The target was a phasin protein from Burkholderiaceae.

Target sequence: MTTNDEMLLRSMTALVSAHSKAISRFGANVVVMTKFLEAVLPQLSGAQIERTVQAFRAQIGEAMAVADADAGVLPGEYRATLIEQSNVLLNRLGGNAPPASTSSH

Starting binder: DETLRIARELLDRLRGQARWFRAMAPFAGGLPPLDKEIREVEAAVENLASLIPSLSPEAREIATEMIRQTRPTLAIARLLAREYRRAARRRR

Backbone model:
């Protein structure tokens, strides 16, 4: 193996390693937050769920606006998946009434 | 060629990582940014890209595809960091 081959394979390996580290830490964070959510939801009163749903809708709306600002560099499905998965959670909480801003006559 | 065979194996690993990340990314709203980890990925991309002009056509194709597979990870991570910082400012 030549020195140039060694430099190439070391550079490719470093990229694979750095990418693996980033997505593994990301995945671990998602699991932790999911487990915390599953622990918290059964303890919320109906009033707490209602307030949480209102805040969640607002926060998802902002996430969509940020995704729209970066639409040229993001995978095309990212925004659609935000909407789909937010609706799954809202249905689970019993709070998926049409938002006032998106309700039509 | 053993070098190219190993390079293709590394590309396949990166493709798998990218698929996994894309599947998990929609669940990541509100997570703290991974600034250090993202800078390390960016540095690794820049280093690999600096080698591309000196590569054979086949090695260049593999390296270019590895970089292409990495870009969605960086884009999503940057978006999540901006959203996290925006939310933190609102809580002040």
């Amino acid at each position: 193996m030549t020195t140039n081959d060694e430099m190439l394979l070391r550079s490719m390996t470093a990229l694979v390693s750095a990418h693996s580290k980033a997505i593994s830490r990301f995945g671990a964070n998602v699991v932790v937050m999911t487990k915390f959510l599953e622990a918290v939801l059964p303890q919320l009163s109906g009033a707490q769920i209602e307030r949480t749903v209102q805040a969640f809708r607002a926060q998802i709306g902002e996430a969509m606006a940020v995704a729209d600002a970066d639409a040229g560099v993001l995978p095309g499905e990212y925004r659609a998946t935000l909407i789909e998965q937010s609706n799954v959670l809202l249905n689970r909480l019993g709070g998926n009434a049409p938002p006032a801003s998106t309700s039509s006559h | 060629d053993e070098t190219l065979r190993i390079a293709r194996e590394l590309l396949d690993r990166l493709r798998g990582q990218a698929r996994w990340f894309r599947a998990m990314a929609p669940f990541a709203g509100g997570l703290p940014p991974l600034d250090k980890e993202i800078r390390e990925v960016e540095a690794a991309v820049e280093n690999l890209a600096s080698l591309i002009p000196s590569l054979s056509p086949e090695a260049r194709e593999i390296a270019t595809e590895m970089i292409r597979q990495t870009r969605p990870t960086l884009a999503i991570a940057r978006l999540l960091a901006r959203e996290y910082r925006r939310a933190a400012r609102r809580r002040r």

All structures and outcomes here were computed, and none was measured.

The first variant put glutamate in place of binder Asp12, arginine in place of Phe27, glycine in place of Leu31 and alanine in place of Pro72. Together they left the predicted interaction about the same, and the starting binder remained the baseline. Arg27 gave up packing on target Val30 but hydrogen-bonded to Gln85, perhaps offsetting the contacts lost at binder positions 31 and 72.

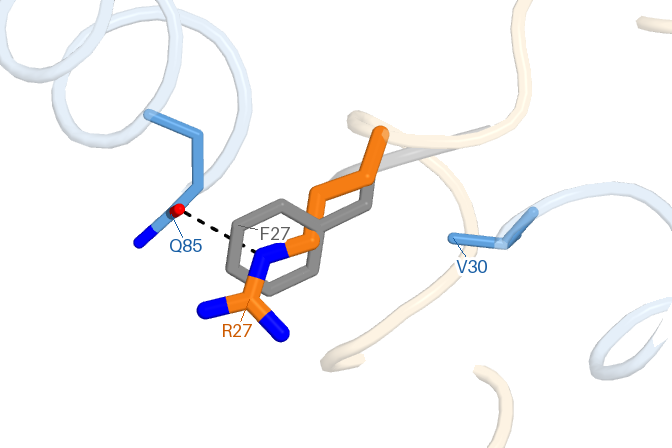
Arginine (orange) in place of binder Phe27 (gray), with target Val30 and Gln85 (blue). Here and below, any dashes link polar atoms that lie close in one sampled model; some don't hold up in repeat predictions, and the text doesn't count them.

With glycine in place of Ala28, predicted association was favored, and this variant became the baseline. Gly28 only grazed target Phe26, but binder Leu31 now reached that ring and Ala25 met target Tyr78. Removing a methyl group at the end of the first helix may have let its neighbors settle differently.

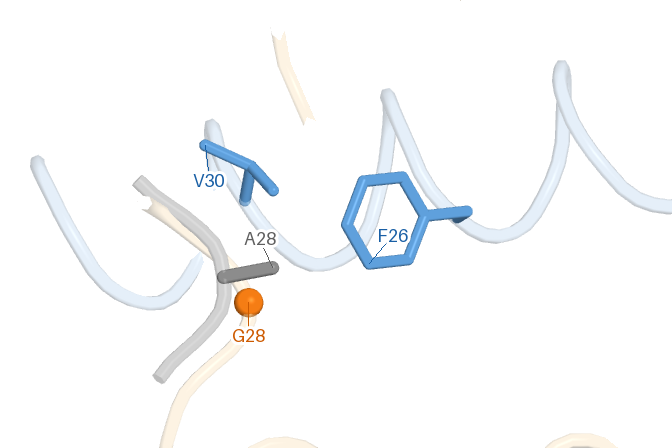
Glycine in place of Ala28, with target Phe26 and Val30.

Glycine in place of Ser54 kept predicted affinity roughly unchanged and was not adopted. The serine had only brushed target Asn4, so there was probably little to lose.

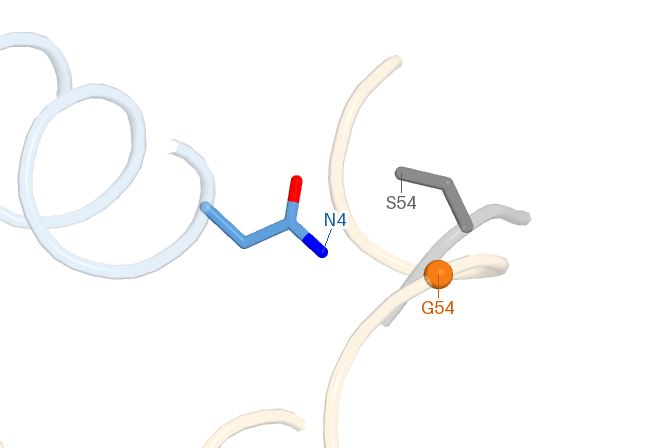
Glycine in place of Ser54, with target Asn4.

With methionine in place of Glu37, the predicted strength of binding shrank. Methionine packed against target Lys21 and Ala22, but the salt bridge to Arg25 was gone, suggesting that charge mattered beside this basic patch.

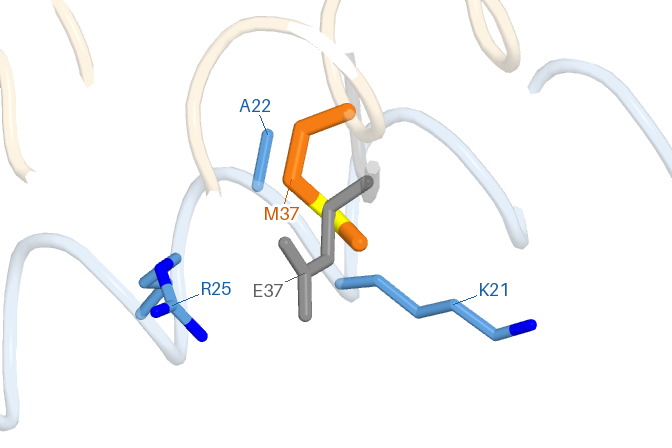
Methionine in place of Glu37, with target Lys21, Ala22 and Arg25.

With isoleucine in place of Leu31, aspartate in place of Ile38, asparagine in place of Glu40 and phenylalanine in place of Leu80, predicted binding was far worse than the baseline's. Ile31 kept target Asn29 but lost Phe26, Val30 and Met33, while neutral Asn40 forfeited the salt bridge to target Lys21. Either loss could have contributed.

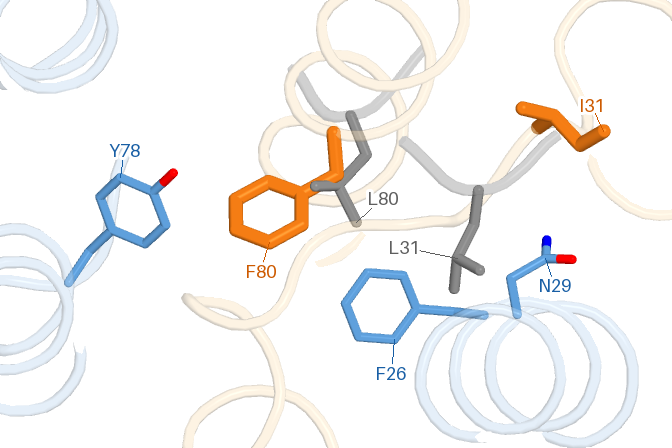
Isoleucine in place of Leu31 and phenylalanine in place of Leu80, with target Phe26, Asn29 and Tyr78, the old binder overlaid on the new pose.

The predicted outcome of tyrosine in place of Phe27 and glutamate in place of Gly29 was an improvement, and both entered the baseline. Tyr27 kept its packing on target Val30 and Gln85 and added Thr81. Where glycine had made no lasting contact, Glu29 packed against target Tyr78 and hydrogen-bonded to it. Either replacement, or both, could have supplied the gain.

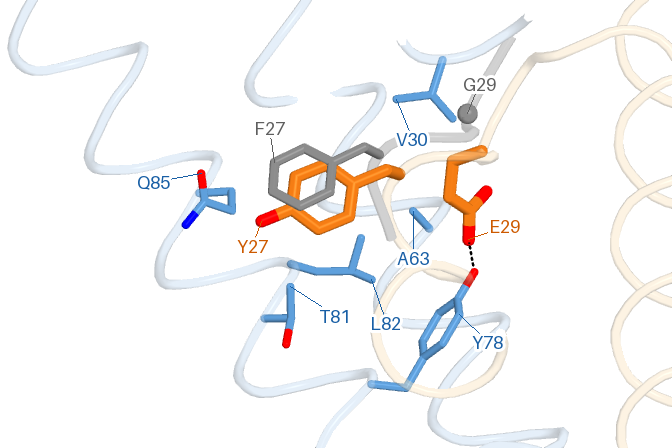
Tyrosine in place of Phe27 and glutamate in place of Gly29, with target Val30, Tyr78, Thr81 and Gln85.

Phenylalanine in place of Glu37 weakened the modelled interaction. The ring lay against target Ala18, His19 and Ala22, abandoning Arg25, and binder Gln17 lost its hydrogen bond to target His19. As with methionine, hydrophobic packing apparently could not substitute for the salt bridge.

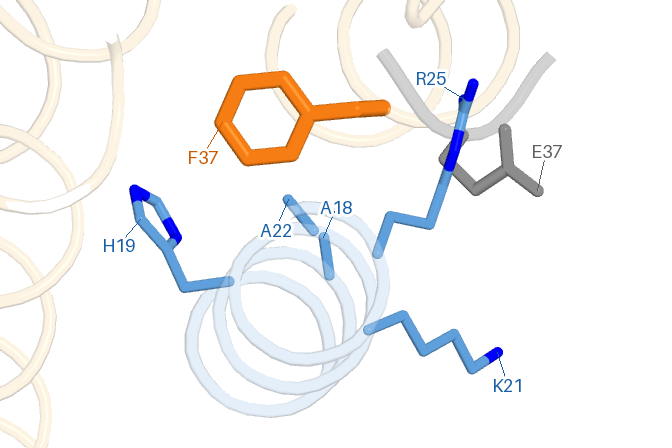
Phenylalanine in place of Glu37, with target Ala18, His19, Ala22 and Arg25.

For the binder carrying leucine in place of Phe21, arginine in place of Glu29, glutamate in place of Asn47 and isoleucine in place of Leu48, predicted association was disfavored. Leu21, Glu47 and Ile48 all broadened their contacts. However, Arg29 left target Tyr78 for Ala63, and the hydrogen bonds from binder position 48 to target Ser11 and from binder Gln17 to target His19 disappeared. The added packing seemingly did not compensate.

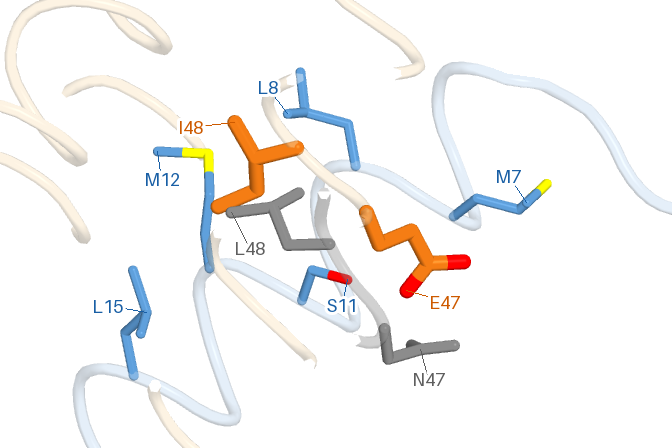
Isoleucine in place of Leu48 and glutamate in place of Asn47, with target Met7, Leu8, Ser11, Met12 and Leu15.

Leucine in place of Glu29, together with valine in place of Leu31, lowered predicted affinity. Leu29, whose side chain cannot hydrogen-bond, moved from target Tyr78 to Ala63 and Leu82, while Val31 traded target Val30 for Phe26. Losing the bond to Tyr78 was a plausible cause, though it was not isolated.

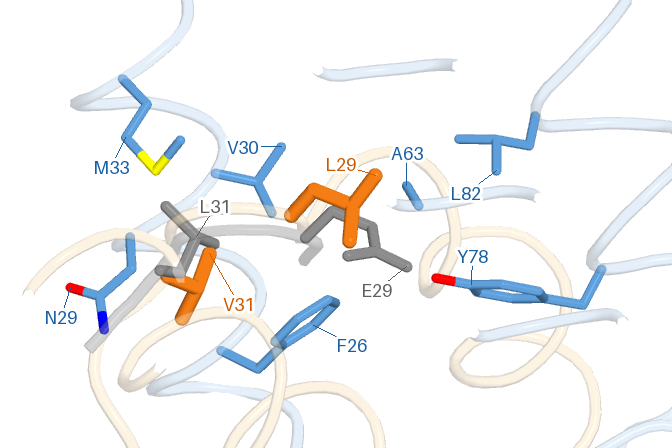
Valine in place of Leu31 and leucine in place of Glu29, with target Phe26, Val30, Ala63, Tyr78 and Leu82.

With histidine in place of Ala7 and phenylalanine in place of Leu31, computed binding strength fell sharply. Both larger residues kept the old contacts and added others, His7 with target Leu8 and Phe31 with target Phe26. Yet binder Thr3 lost its hydrogen bond to target Asp5, and both it and binder Ile6 left target Leu9. The extra bulk may have displaced the first helix.

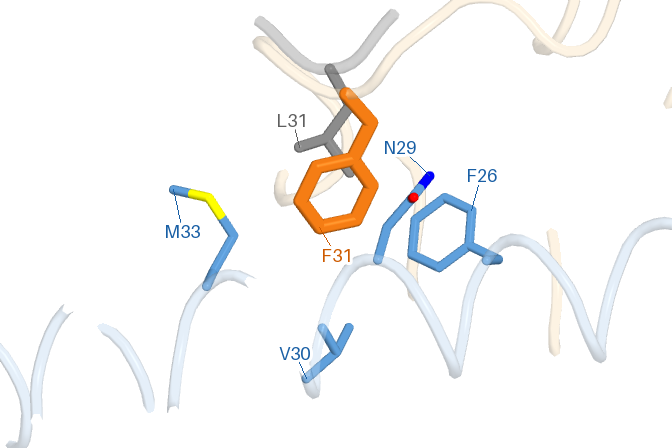
Phenylalanine in place of Leu31, with target Phe26, Asn29, Val30 and Met33, the old binder overlaid on the new pose.

Predicted binding with tyrosine in place of Leu31 was far worse than the baseline's. Tyr31 retained target Asn29 but lost Val30 and Met33, and nearby binder Glu29 lost its hydrogen bond to target Tyr78. This lone replacement suggested that the loop accommodated a large ring poorly here.

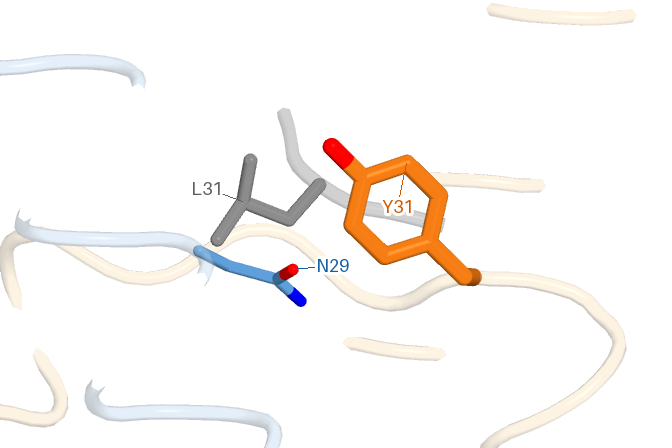
Tyrosine in place of Leu31, with target Asn29, the old binder overlaid on the new pose.

Arginine in place of Ile6 brought essentially no change in predicted engagement, and the baseline stood. Both residues packed on target Leu9, arginine presumably through the hydrocarbon part of its side chain.

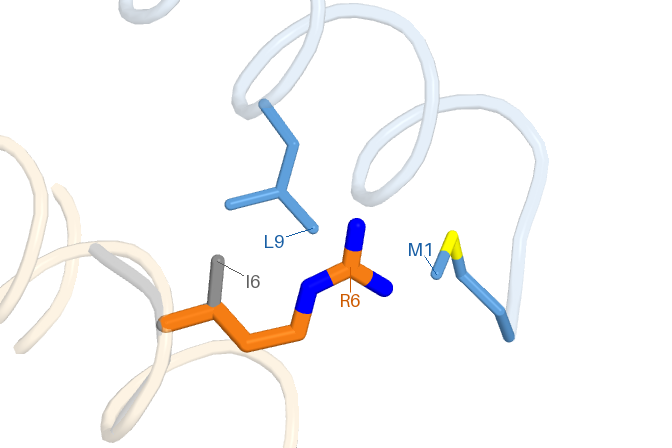
Arginine in place of Ile6, with target Met1 and Leu9.

Methionine in place of Arg22, threonine in place of Pro26, phenylalanine in place of Glu29 and tryptophan in place of Met66 greatly weakened the predicted interaction. The binder could not be placed reliably, so its new contacts could not explain why. In the baseline, Arg22 had touched target Pro75, Pro26 and Glu29 had met target Tyr78, and Met66 had rested on target Met12 and Leu15.

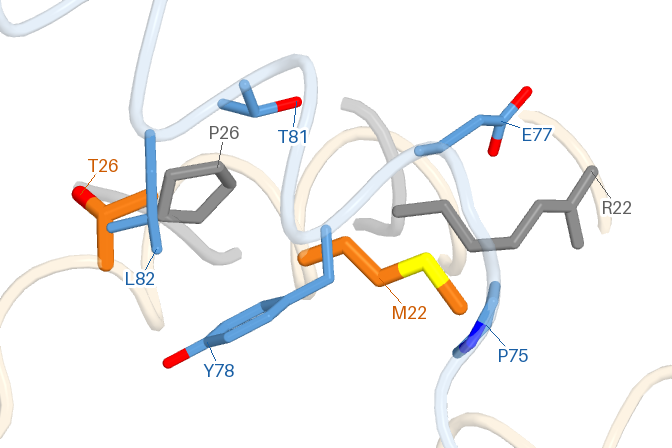
Threonine in place of Pro26 and methionine in place of Arg22, with target Pro75, Tyr78, Thr81 and Leu82.

With proline in place of Leu51 and phenylalanine in place of Ile76, modelled association was less favorable than the baseline's. Phe76 exchanged target Pro75 for Phe26, Leu74 and Tyr78. Pro51 lost target Met7, and binder Leu48 lost its backbone hydrogen bond to target Ser11, possibly because proline distorted the second helix.

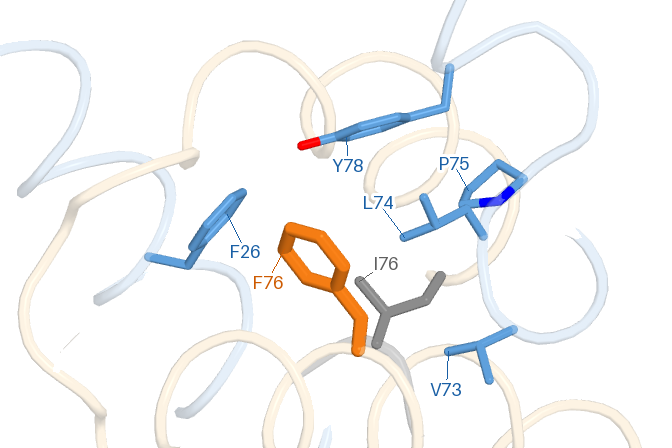
Phenylalanine in place of Ile76, with target Phe26, Leu74, Pro75 and Tyr78.

Glutamate in place of Thr3 and phenylalanine in place of Gln17 lowered predicted affinity steeply. Glu3 replaced a hydrogen bond to target Asp5 with a close approach of negative charges. Phe17 still packed along the target helix but could not reproduce glutamine's hydrogen bonds to His19 and the Val16 backbone. Both changes plausibly hurt.

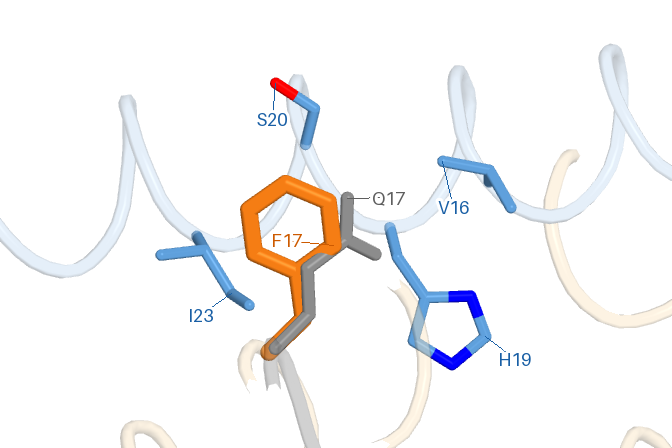
Phenylalanine in place of Gln17, with target Val16, His19, Ser20 and Ile23.

With isoleucine in place of Leu14, valine in place of Leu31, aspartate in place of Thr73 and phenylalanine in place of Leu79, predicted binding strength grew, and the variant became the baseline. Ile14 added target Leu15, Asp73 kept the hydrogen bond to target His19, and Phe79 extended its packing to target Val66 and Tyr78. Val31 gained target Phe26 but lost Val30 and Met33, so those contacts appeared dispensable here. No single replacement could be credited.

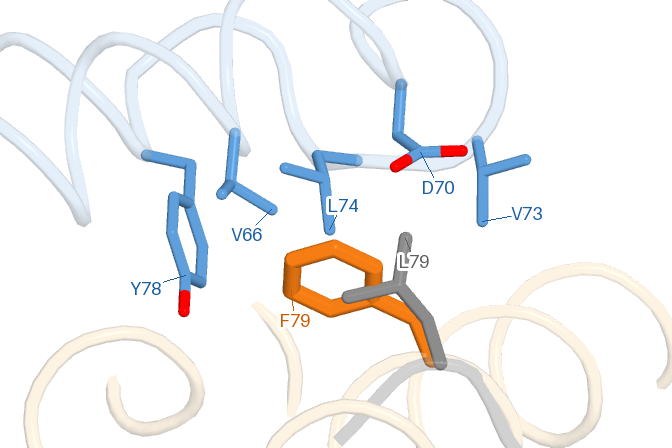
Phenylalanine in place of Leu79, with target Val66, Asp70, Leu74 and Tyr78.

With glycine in place of Ala44 and valine in place of Thr70, predicted binding was worse than the baseline's. Val70 packed more fully on target Leu15 and His19, but Gly44 largely lost alanine's contact with that leucine. Glycine may also have loosened the second helix.

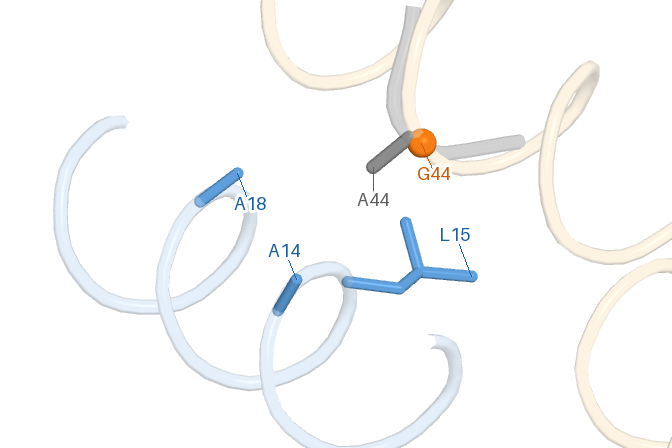
Glycine in place of Ala44, with target Ala14, Leu15 and Ala18.

The best design carried Ile14, Tyr27, Gly28, Glu29, Val31, Asp73 and Phe79. Its interface was modelled with confidence, and its predicted binding was far better than the starting binder's.

Final binder: DETLRIARELLDRIRGQARWFRAMAPYGEGVPPLDKEIREVEAAVENLASLIPSLSPEAREIATEMIRQTRPDLAIARFLAREYRRAARRRR

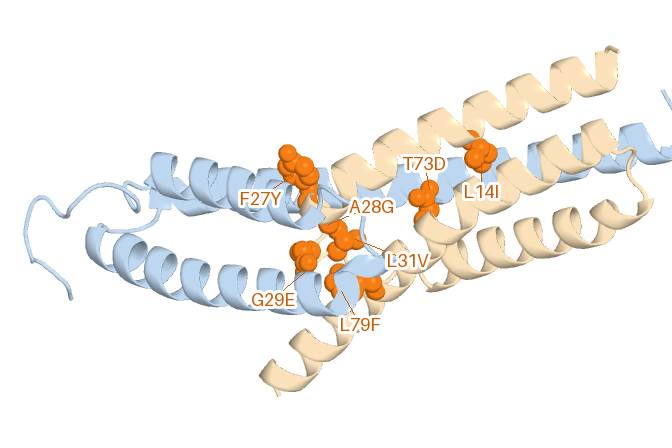
The final complex, with the target pale blue, the binder pale orange and side chains differing from the start as orange spheres.

The predictions favored nonpolar packing along the target helix, with binder Leu10, Ile14, Phe21, Ala44, Leu48 and Met66 covering target Met12, Leu15, Val16, Ile23 and Phe26. They also favored keeping polar partners: binder Thr3 for target Asp5, Gln17 and Asp73 for His19, Glu40 for Lys21, Glu29 for Tyr78 and, most clearly, Glu37 for Arg25. Around the binder's first loop, the preferred arrangement was tyrosine at 27, glycine at 28 and a modest aliphatic residue, leucine or valine, at 31. Phenylalanine at 79 suited the surface around target Leu74 and Tyr78, though it was only tried alongside other replacements. Binder positions 6 and 54 tolerated the changes tried.

The predictions argued most directly against hydrophobic residues at binder position 37 and tyrosine at 31. Combined variants also cautioned against phenylalanine at 17 or 31, an acid beside target Asp5, giving up Glu29, and proline or glycine within the second helix's binding face. Broader packing that came at the cost of hydrogen bonds or salt bridges was generally predicted to be a poor trade.